# Fitting a minibinder to the strand edge of TsaE

The binder covers an exposed strand of its target, the tRNA threonylcarbamoyladenosine biosynthesis protein TsaE from Anaerolineae, along with an arginine-bearing helix and a hydrophobic patch near the C-terminus. Every structure and binding verdict here comes from computation rather than measurement.

Target sequence: MAPILGPRALDIISHSVDQTRRLGARLGRLLISGDVICLEGELGTGKTCLAQGIGRGLGIGEPIISPTFTLIREYKTPQGRPPFYHIDFFRLEDAEEALALGLEEYFYGDGVCVIEWAEKMKAVLPPERLWITLRHLDETKRGLLMEATGQRYEELLREFRRVAFGV

Starting binder, 65 residues: MIEKLKKLAEKYDGFEVFEADKLVAAVRVTSKNEKVIEALPKGYYYFDDDKSADEFVEEMEEILQ

Structure prediction before any mutation:
Amino acid sequence: MAPILGPRALDIISHSVDQTRRLGARLGRLLISGDVICLEGELGTGKTCLAQGIGRGLGIGEPIISPTFTLIREYKTPQGRPPFYHIDFFRLEDAEEALALGLEEYFYGDGVCVIEWAEKMKAVLPPERLWITLRHLDETKRGLLMEATGQRYEELLREFRRVAFGV
Amino acid sequence: MIEKLKKLAEKYDGFEVFEADKLVAAVRVTSKNEKVIEALPKGYYYFDDDKSADEFVEEMEEILQ
């Protein structure tokens, strides 16, 4: 069967870590204030690599470091670009902890959120978002299944498809 | 990069090339060849450098020749 390519979903094969990072950068250049990007996948599938790419696409020049232990890292972006909030649910215990950290203020705020291990607690996430599931295919190749929920994210995926596929 | 992907698609059935610009392309794999199916997961193969395209074409030529 043909792979998914449509208004709400896109299934991409990346050939390397560097390519995954560059895909992230292409996506990051398209993001606007309020966008929420959710990353799902097992350890080693490249979630942080993709998040690093997204941050580069938003114009961040400093090192982007996984917030697995700190839960949230905030990055300033160039003038005219939204701030970048890198979030990791791996150590998040429950919804009460999420409330105490003020996660909803990030999700509904002025920046771009990229959330690793987002599947760990879907209930705290905005219902409209871009969901990216990463899967291991071989030693270097990764599959990226992108699924859009909500009109903004369908538009985002349409533009990303145009940038990556010309259609 | 893109020209060698297009030449592969002209030579063998089951490859459709999408060109985003001179430096970025994707290949949709629809081949029914059993060796290709075994070697390649389903999806849209993204290309933005010569190395990945060269390796892809070389692998497909080895399988399909």

The binder's third strand pairs with that target strand. Each mutant is built on and compared with the parent sequence, meaning the best design so far. Substitutions are always in the binder.

## 1. Gly43Ala + Tyr44Ser + Tyr45Phe

Gly43 grazes the target, Tyr44 rests against target Pro3, Leu5 and Phe165, and Tyr45 against target Ile13, His15 and Lys141. Is this mutant a tighter or looser binder?

Much looser, by prediction, with no reliable placement. Serine may leave the hydrophobic patch uncovered, though any of the three changes could contribute.

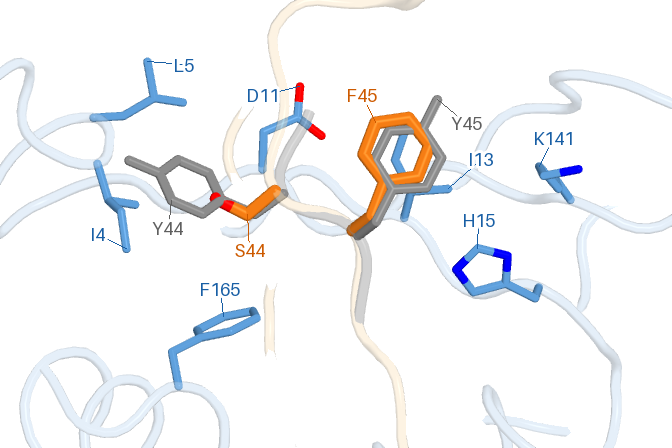
Tyr44Ser + Tyr45Phe near target Leu5, Ile13, His15 and Phe165, with old side chains gray, new ones orange and target residues blue. The close-ups each come from a single predicted structure, whose polar contacts are dashed; the description keeps to bonds found in a majority of the models.

## 2. Tyr44Val + Asp49Glu

Tyr44 covers target Phe165, and Asp49 forms a salt bridge with target Arg22. Is this mutant worth synthesizing for tighter binding?

No, it is predicted to bind far worse, and its position is uncertain. Valine may be too short, or glutamate too long.

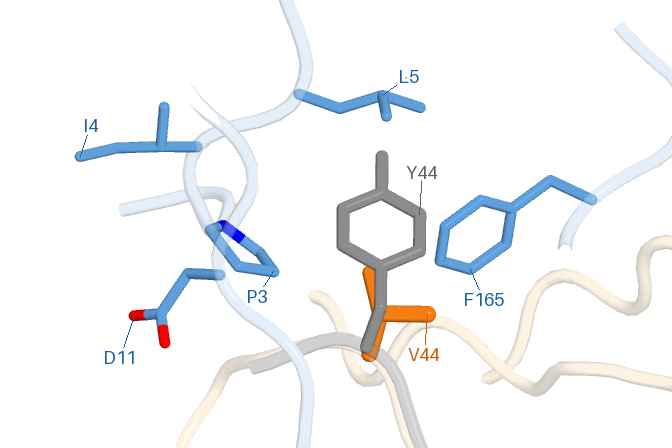
Tyr44Val overlaid on the parent's pose, near target Pro3, Leu5 and Phe165.

## 3. Glu19Val + Lys22Pro

Glu19 brushes target Phe165 and Gly166, while Lys22 sits in a loop with no lasting target contact. Is the pair worth pursuing?

Yes, it is predicted to bind better and becomes the parent. Contacts are unchanged and do not explain the gain; valine may favor its strand, and proline may stiffen the loop.

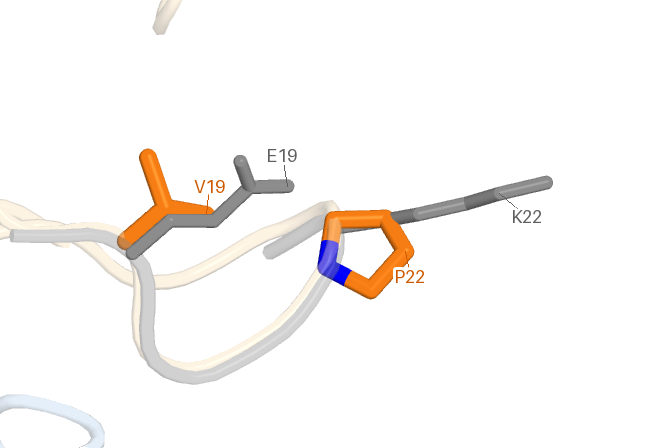
Glu19Val + Lys22Pro, with no target residue close enough to draw.

## 4. Val19Gln + Ser52Asp

Val19 skims the target. Ser52, in a helix, touches target His15 and hydrogen-bonds to target Gln19. Does binding tighten or loosen?

It loosens greatly in the prediction, which finds no dependable pose. A charged aspartate may fit poorly where the small hydroxyl sits, although the change at 19 may also matter.

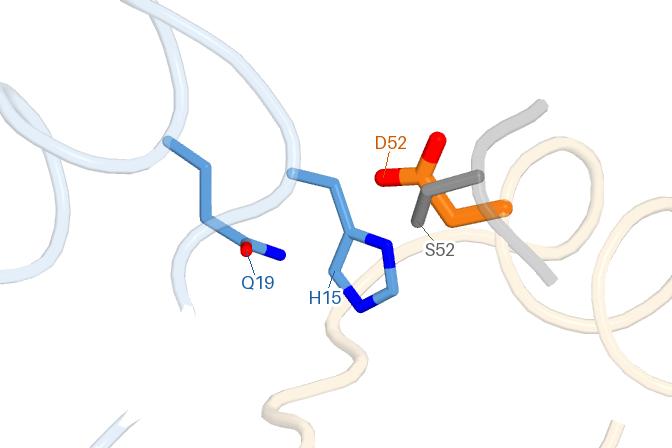
Ser52Asp beside target His15 and Gln19.

## 5. Gly43Ala + Tyr46Phe

Gly43 lightly touches target Pro3 and Ile13. Tyr46 lies against target Gln19, Leu23 and Ala164, with backbone hydrogen bonds to target Ile13, His15 and Gln19. Is this one worth making?

No, predicted binding is far worse. Ala43 meets target Asp11 and Ile13, while Phe46 loses the Ala164 contact and the Gln19 bond. The added methyl may crowd the strand pairing.

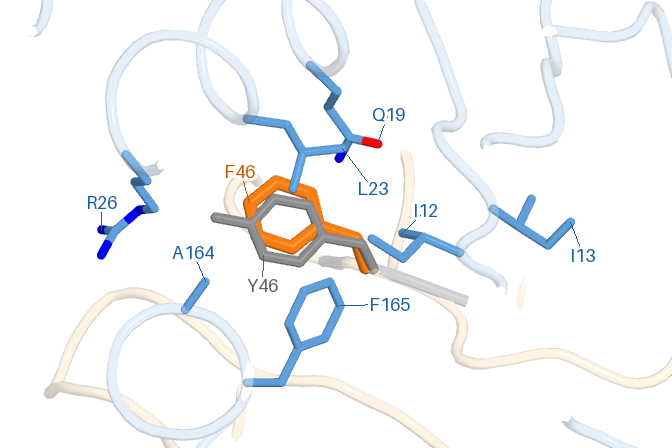
Tyr46Phe among target Gln19, Leu23, Arg26 and Ala164.

## 6. Lys42His + Phe47Met + Phe56His

Lys42 leans on target Met1 and Pro3, Phe47 lies against target His15, and Phe56 just reaches that histidine. Does this mutant merit pursuit?

No, it is expected to bind far worse and has no trustworthy pose. Losing both phenylalanines could unsettle the surface facing His15.

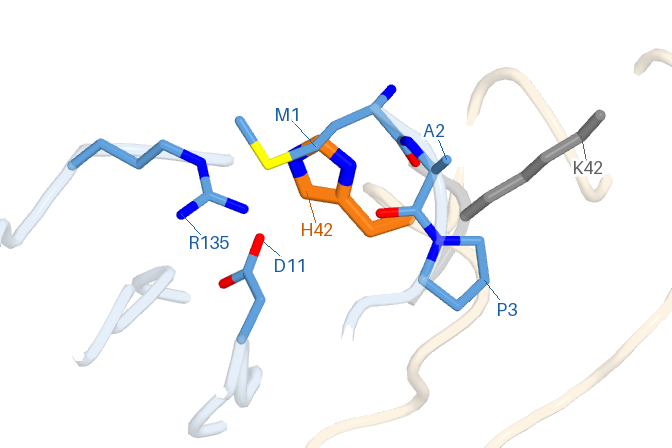
Lys42His overlaid on the parent's pose, near target Met1, Pro3 and Arg135.

## 7. Pro22Asp + Tyr46Phe

Pro22 stays off the target, while Tyr46 nestles against target Gln19, Leu23 and Ala164. Is the mutant tighter or looser?

Looser, as modelled. Phe46 keeps its backbone bonds and trades Ala164 for target Phe165. Both mutants lacking this hydroxyl lose ground, suggesting it helps, but removing the proline could also cost something.

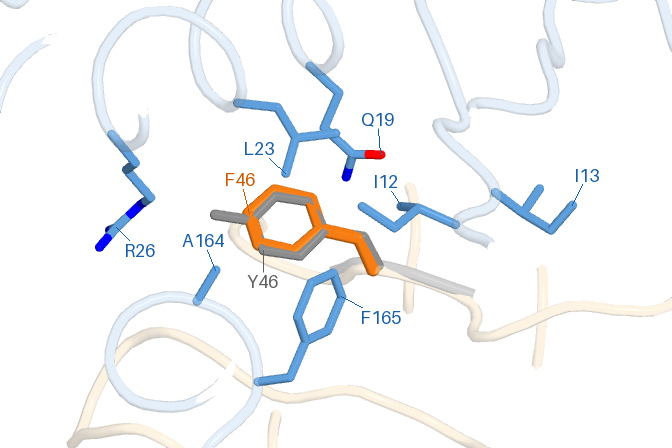
Tyr46Phe near target Gln19, Leu23, Ala164 and Phe165.

## 8. Val24Ile + Pro41Ala + Tyr44Leu

Val24 grazes target Arg26 and Ala164, Pro41 touches target Leu137, and Tyr44 covers target Pro3, Leu5 and Phe165. Is synthesis worthwhile?

Likely yes: predicted binding improves, and this becomes the parent. Ile24 rests against Arg26, and Ala41 keeps Leu137. Leu44 meets target Ile12 and Phe165, and adds a backbone bond with target Asp11 to that with Ile13. Leucine may let the strands pair further, though its share of the gain is not isolated.

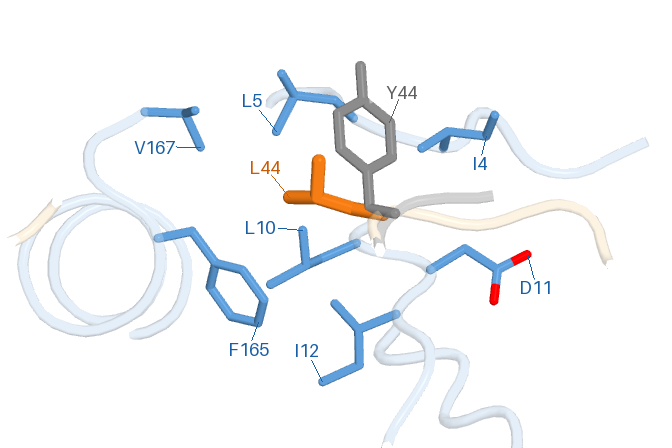
Tyr44Leu near target Leu5, Asp11, Ile12 and Phe165.

## 9. Ala26Leu + Tyr46Ile + Asp48His

Ala26 and Tyr46 both contact target Phe165. Asp48 hydrogen-bonds to target Gln19 and forms a salt bridge with target Arg22. Is this combination worth following up?

No, computed binding is far worse, with no convincing arrangement. It removes a ring and a negative charge while adding bulk beside Phe165, and each could hurt.

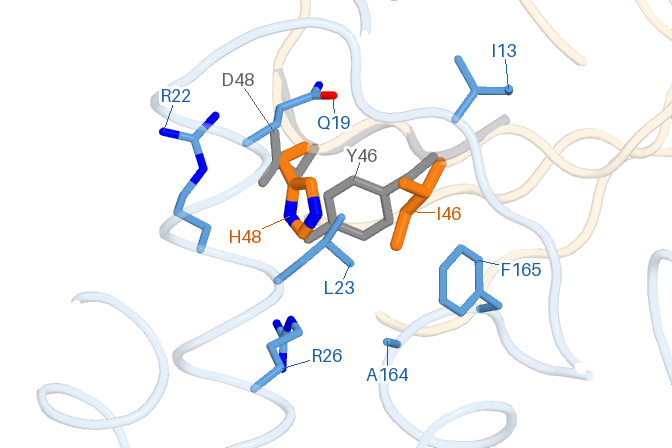
Tyr46Ile + Asp48His overlaid on the parent's pose, near target Gln19, Arg22 and Leu23.

## 10. Phe18Tyr + Leu23Asp

Phe18 rests on target Val167, and the binder's Leu23 lies in a loop off the interface. Is binding tighter or looser?

Tighter, by prediction, so both substitutions carry forward. Tyr18 keeps Val167, Asp23 makes no contact, and binder Lys42 now reaches target Ile4. These contacts explain little; more polar groups may simply suit exposed positions.

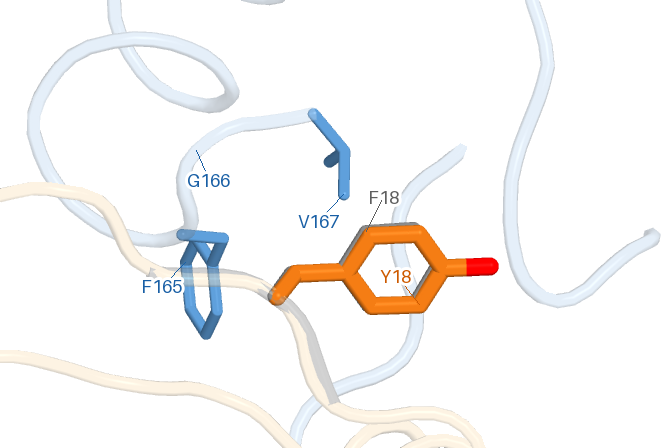
Phe18Tyr beside target Phe165, Gly166 and Val167.

## 11. Glu34Lys + Leu40Ala + Val57Ile

Glu34 and Val57 sit in helices and Leu40 in a loop, none engaging the target. Is this mutant worth synthesizing?

Probably not; predicted binding looks unchanged, and the parent stays. The new side chains also miss the target, and an added contact between binder Ala41 and target Ile13 brings no evident benefit.

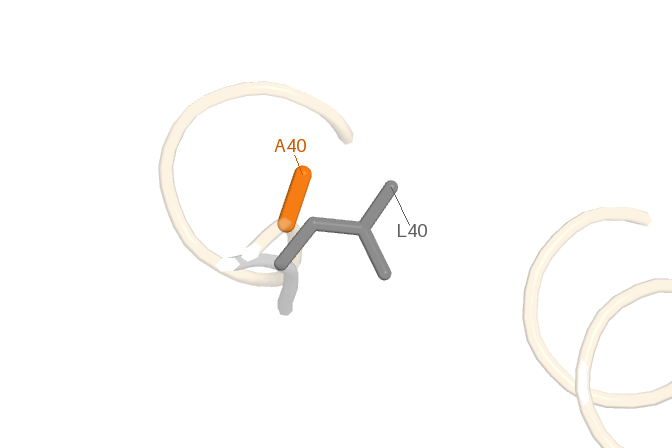
Leu40Ala, with no target residue within drawing range.

## 12. Leu40Ala + Asp50Glu

Neither Leu40 nor the helical Asp50 holds a target contact. Is the pair worth pursuing?

Not for binding, which is predicted to stay about the same. Binder Tyr46 gains a backbone bond to target Gln19, but both new residues remain off the interface, which probably explains the tie.

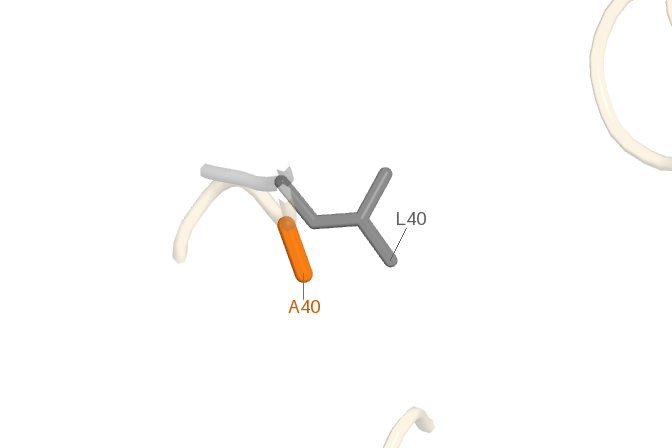
Leu40Ala, with no target residue near enough to show.

## 13. Ala26Met + Phe47Met

Ala26 sits against target Phe165, and Phe47 against target His15. Does the mutant bind more tightly or more loosely?

Far more loosely in the model, and the binder shifts. Met26 still touches Phe165, but binder Leu44 loses it, and Met47 only skims His15. Extra bulk at 26 may push the binder aside, while methionine at 47 lacks a flat face for the histidine.

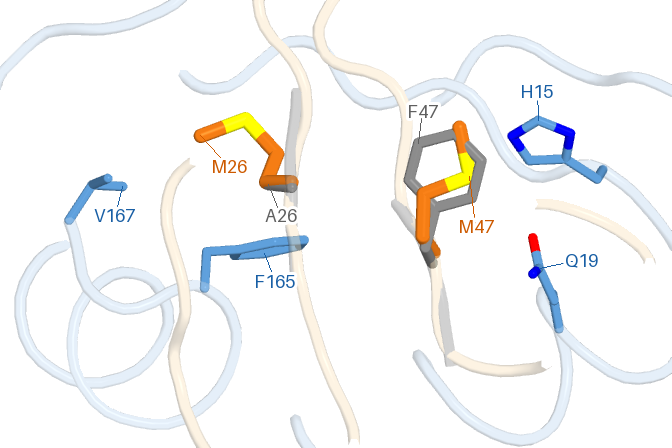
Ala26Met + Phe47Met near target His15, Gln19, Phe165 and Val167.

## 14. Lys42Gln + Tyr46Ala

Lys42 touches target Met1 and Ile4. Tyr46 contacts target Gln19, Leu23 and Phe165 and, in this parent, hydrogen-bonds to target Arg26. Is this mutant worth making?

No, it is predicted to bind worse. Gln42 loses Met1 and Ile4, and Ala46 gives up Leu23, Arg26 and its packing with Gln19. Binder Asp48 and Ser52 also lose their bonds to Gln19. Backbone pairing survives, so the side chains probably add grip beyond it.

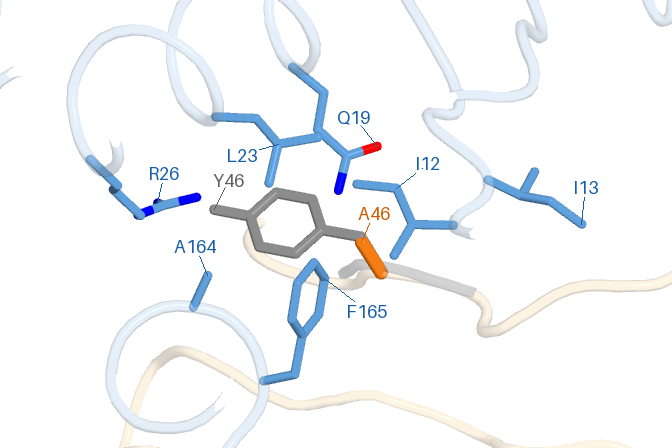
Tyr46Ala among target Gln19, Leu23, Arg26 and Phe165.

## 15. Lys42Arg + Asp49His

Lys42 lies by the target's N-terminus and makes a backbone bond to target Arg135, while Asp49 pairs with target Arg22. Is this one worth pursuing?

No, expected binding is far worse. Arg42 bonds instead to the backbone of target Glu74, and His49 loses touch with the target. Removing the salt bridge may help dislodge the binder.

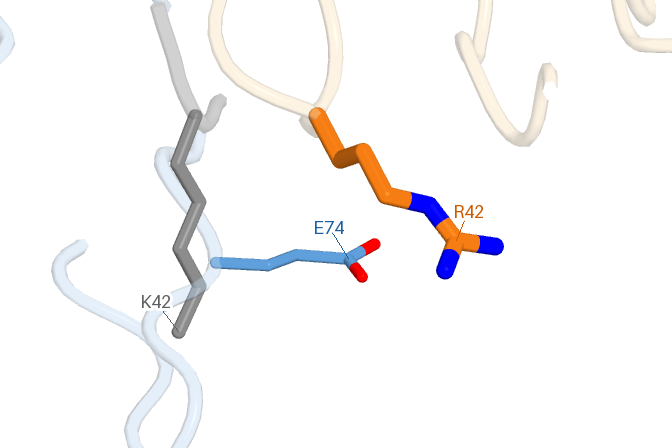
Lys42Arg near target Glu74, with the parent binder overlaid on the new pose.

## 16. Lys7Ala + Glu34Lys + Asp50Glu

All three original residues lie in helices without lasting target contacts. Is the mutant tighter or looser?

Neither; predicted affinity roughly matches the parent's. The replacements stay off the target too, so their charges seem to matter little.

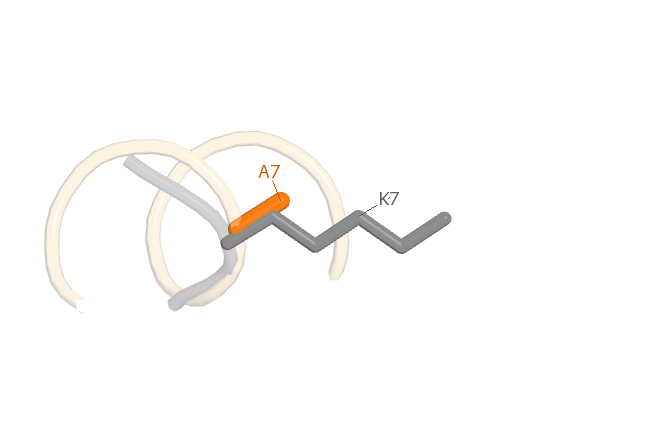
Lys7Ala, with no target residue close enough to appear.

## 17. Tyr18Ser + Leu44Asn

Tyr18 covers target Val167, and Leu44 meets target Phe165 while pairing with the target strand. Is synthesis justified?

No, predicted binding falls sharply, and the binder cannot be placed reliably. Smaller or more polar side chains probably cover this hydrophobic patch poorly.

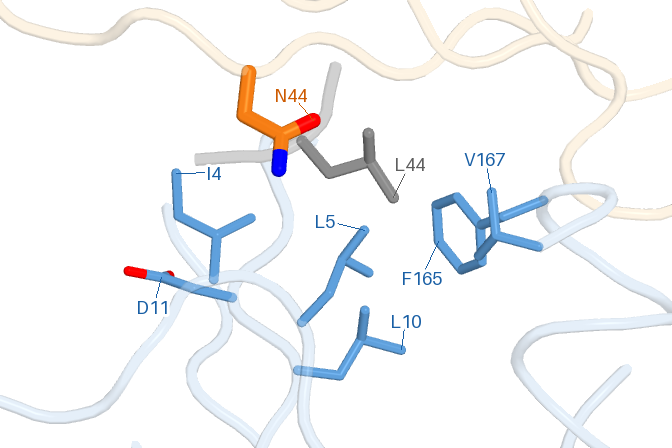
Leu44Asn overlaid on the parent's pose, near target Asp11, Phe165 and Val167.

## 18. Leu44Met + Phe47Met

Leu44 contacts target Phe165, and Phe47 contacts target His15. Does this mutant deserve a follow-up?

No, it is computed to bind far worse, with its pose in doubt. Every mutant carrying Phe47Met suffers a large loss, casting suspicion on that substitution, although it never appears alone.

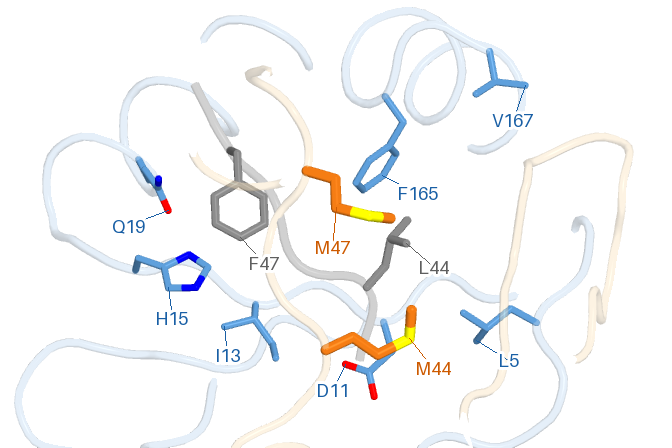
Leu44Met + Phe47Met near target Leu5, Ile13, His15 and Phe165.

## What the predictions favor for this target

The best design is mutant 10, which carries Phe18Tyr + Glu19Val + Lys22Pro + Leu23Asp + Val24Ile + Pro41Ala + Tyr44Leu. It is predicted to bind far better than the start, with a confidently modelled interface.

Final binder: MIEKLKKLAEKYDGFEVYVADPDIAAVRVTSKNEKVIEALAKGLYYFDDDKSADEFVEEMEEILQ

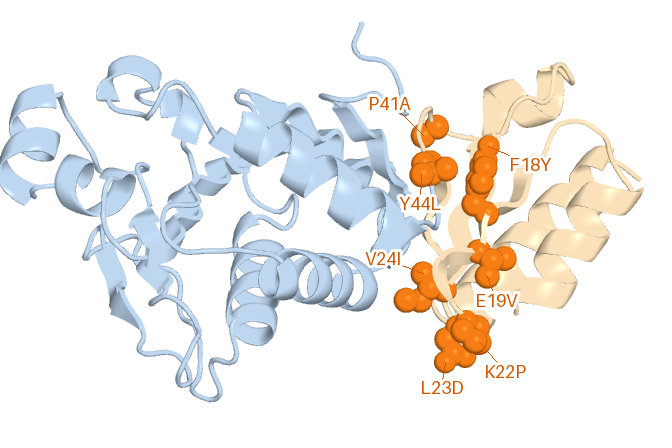
The final complex, with the target pale blue, the binder pale orange and side chains that differ from the start as orange spheres.

Because substitutions come in groups, each positional preference is an inference. The predictions favor a binder strand, positions 44 to 47, whose backbone bonds to target Asp11, Ile13 and His15. They favor leucine at 44 against target Phe165, tyrosine at 46 reaching target Leu23 and Arg26, and aromatic rings at 45 and 47 beside target His15.

Around that strand, they favor aspartates at 48 and 49 for target Arg22, serine at 52 for target Gln19, and lysine at 42 by the target's N-terminus. Target Phe165 appears to suit a small alanine at 26, Val167 an aromatic ring at 18, and Arg26 an isoleucine at 24.

The changes to avoid are short or polar side chains at 44, alanine at 43, bulk at 26, methionine at 47, and loss of Tyr46 or the acidic pair. The substitutions tried off the interface at 7, 34, 40, 50 and 57 leave predicted binding about where it is.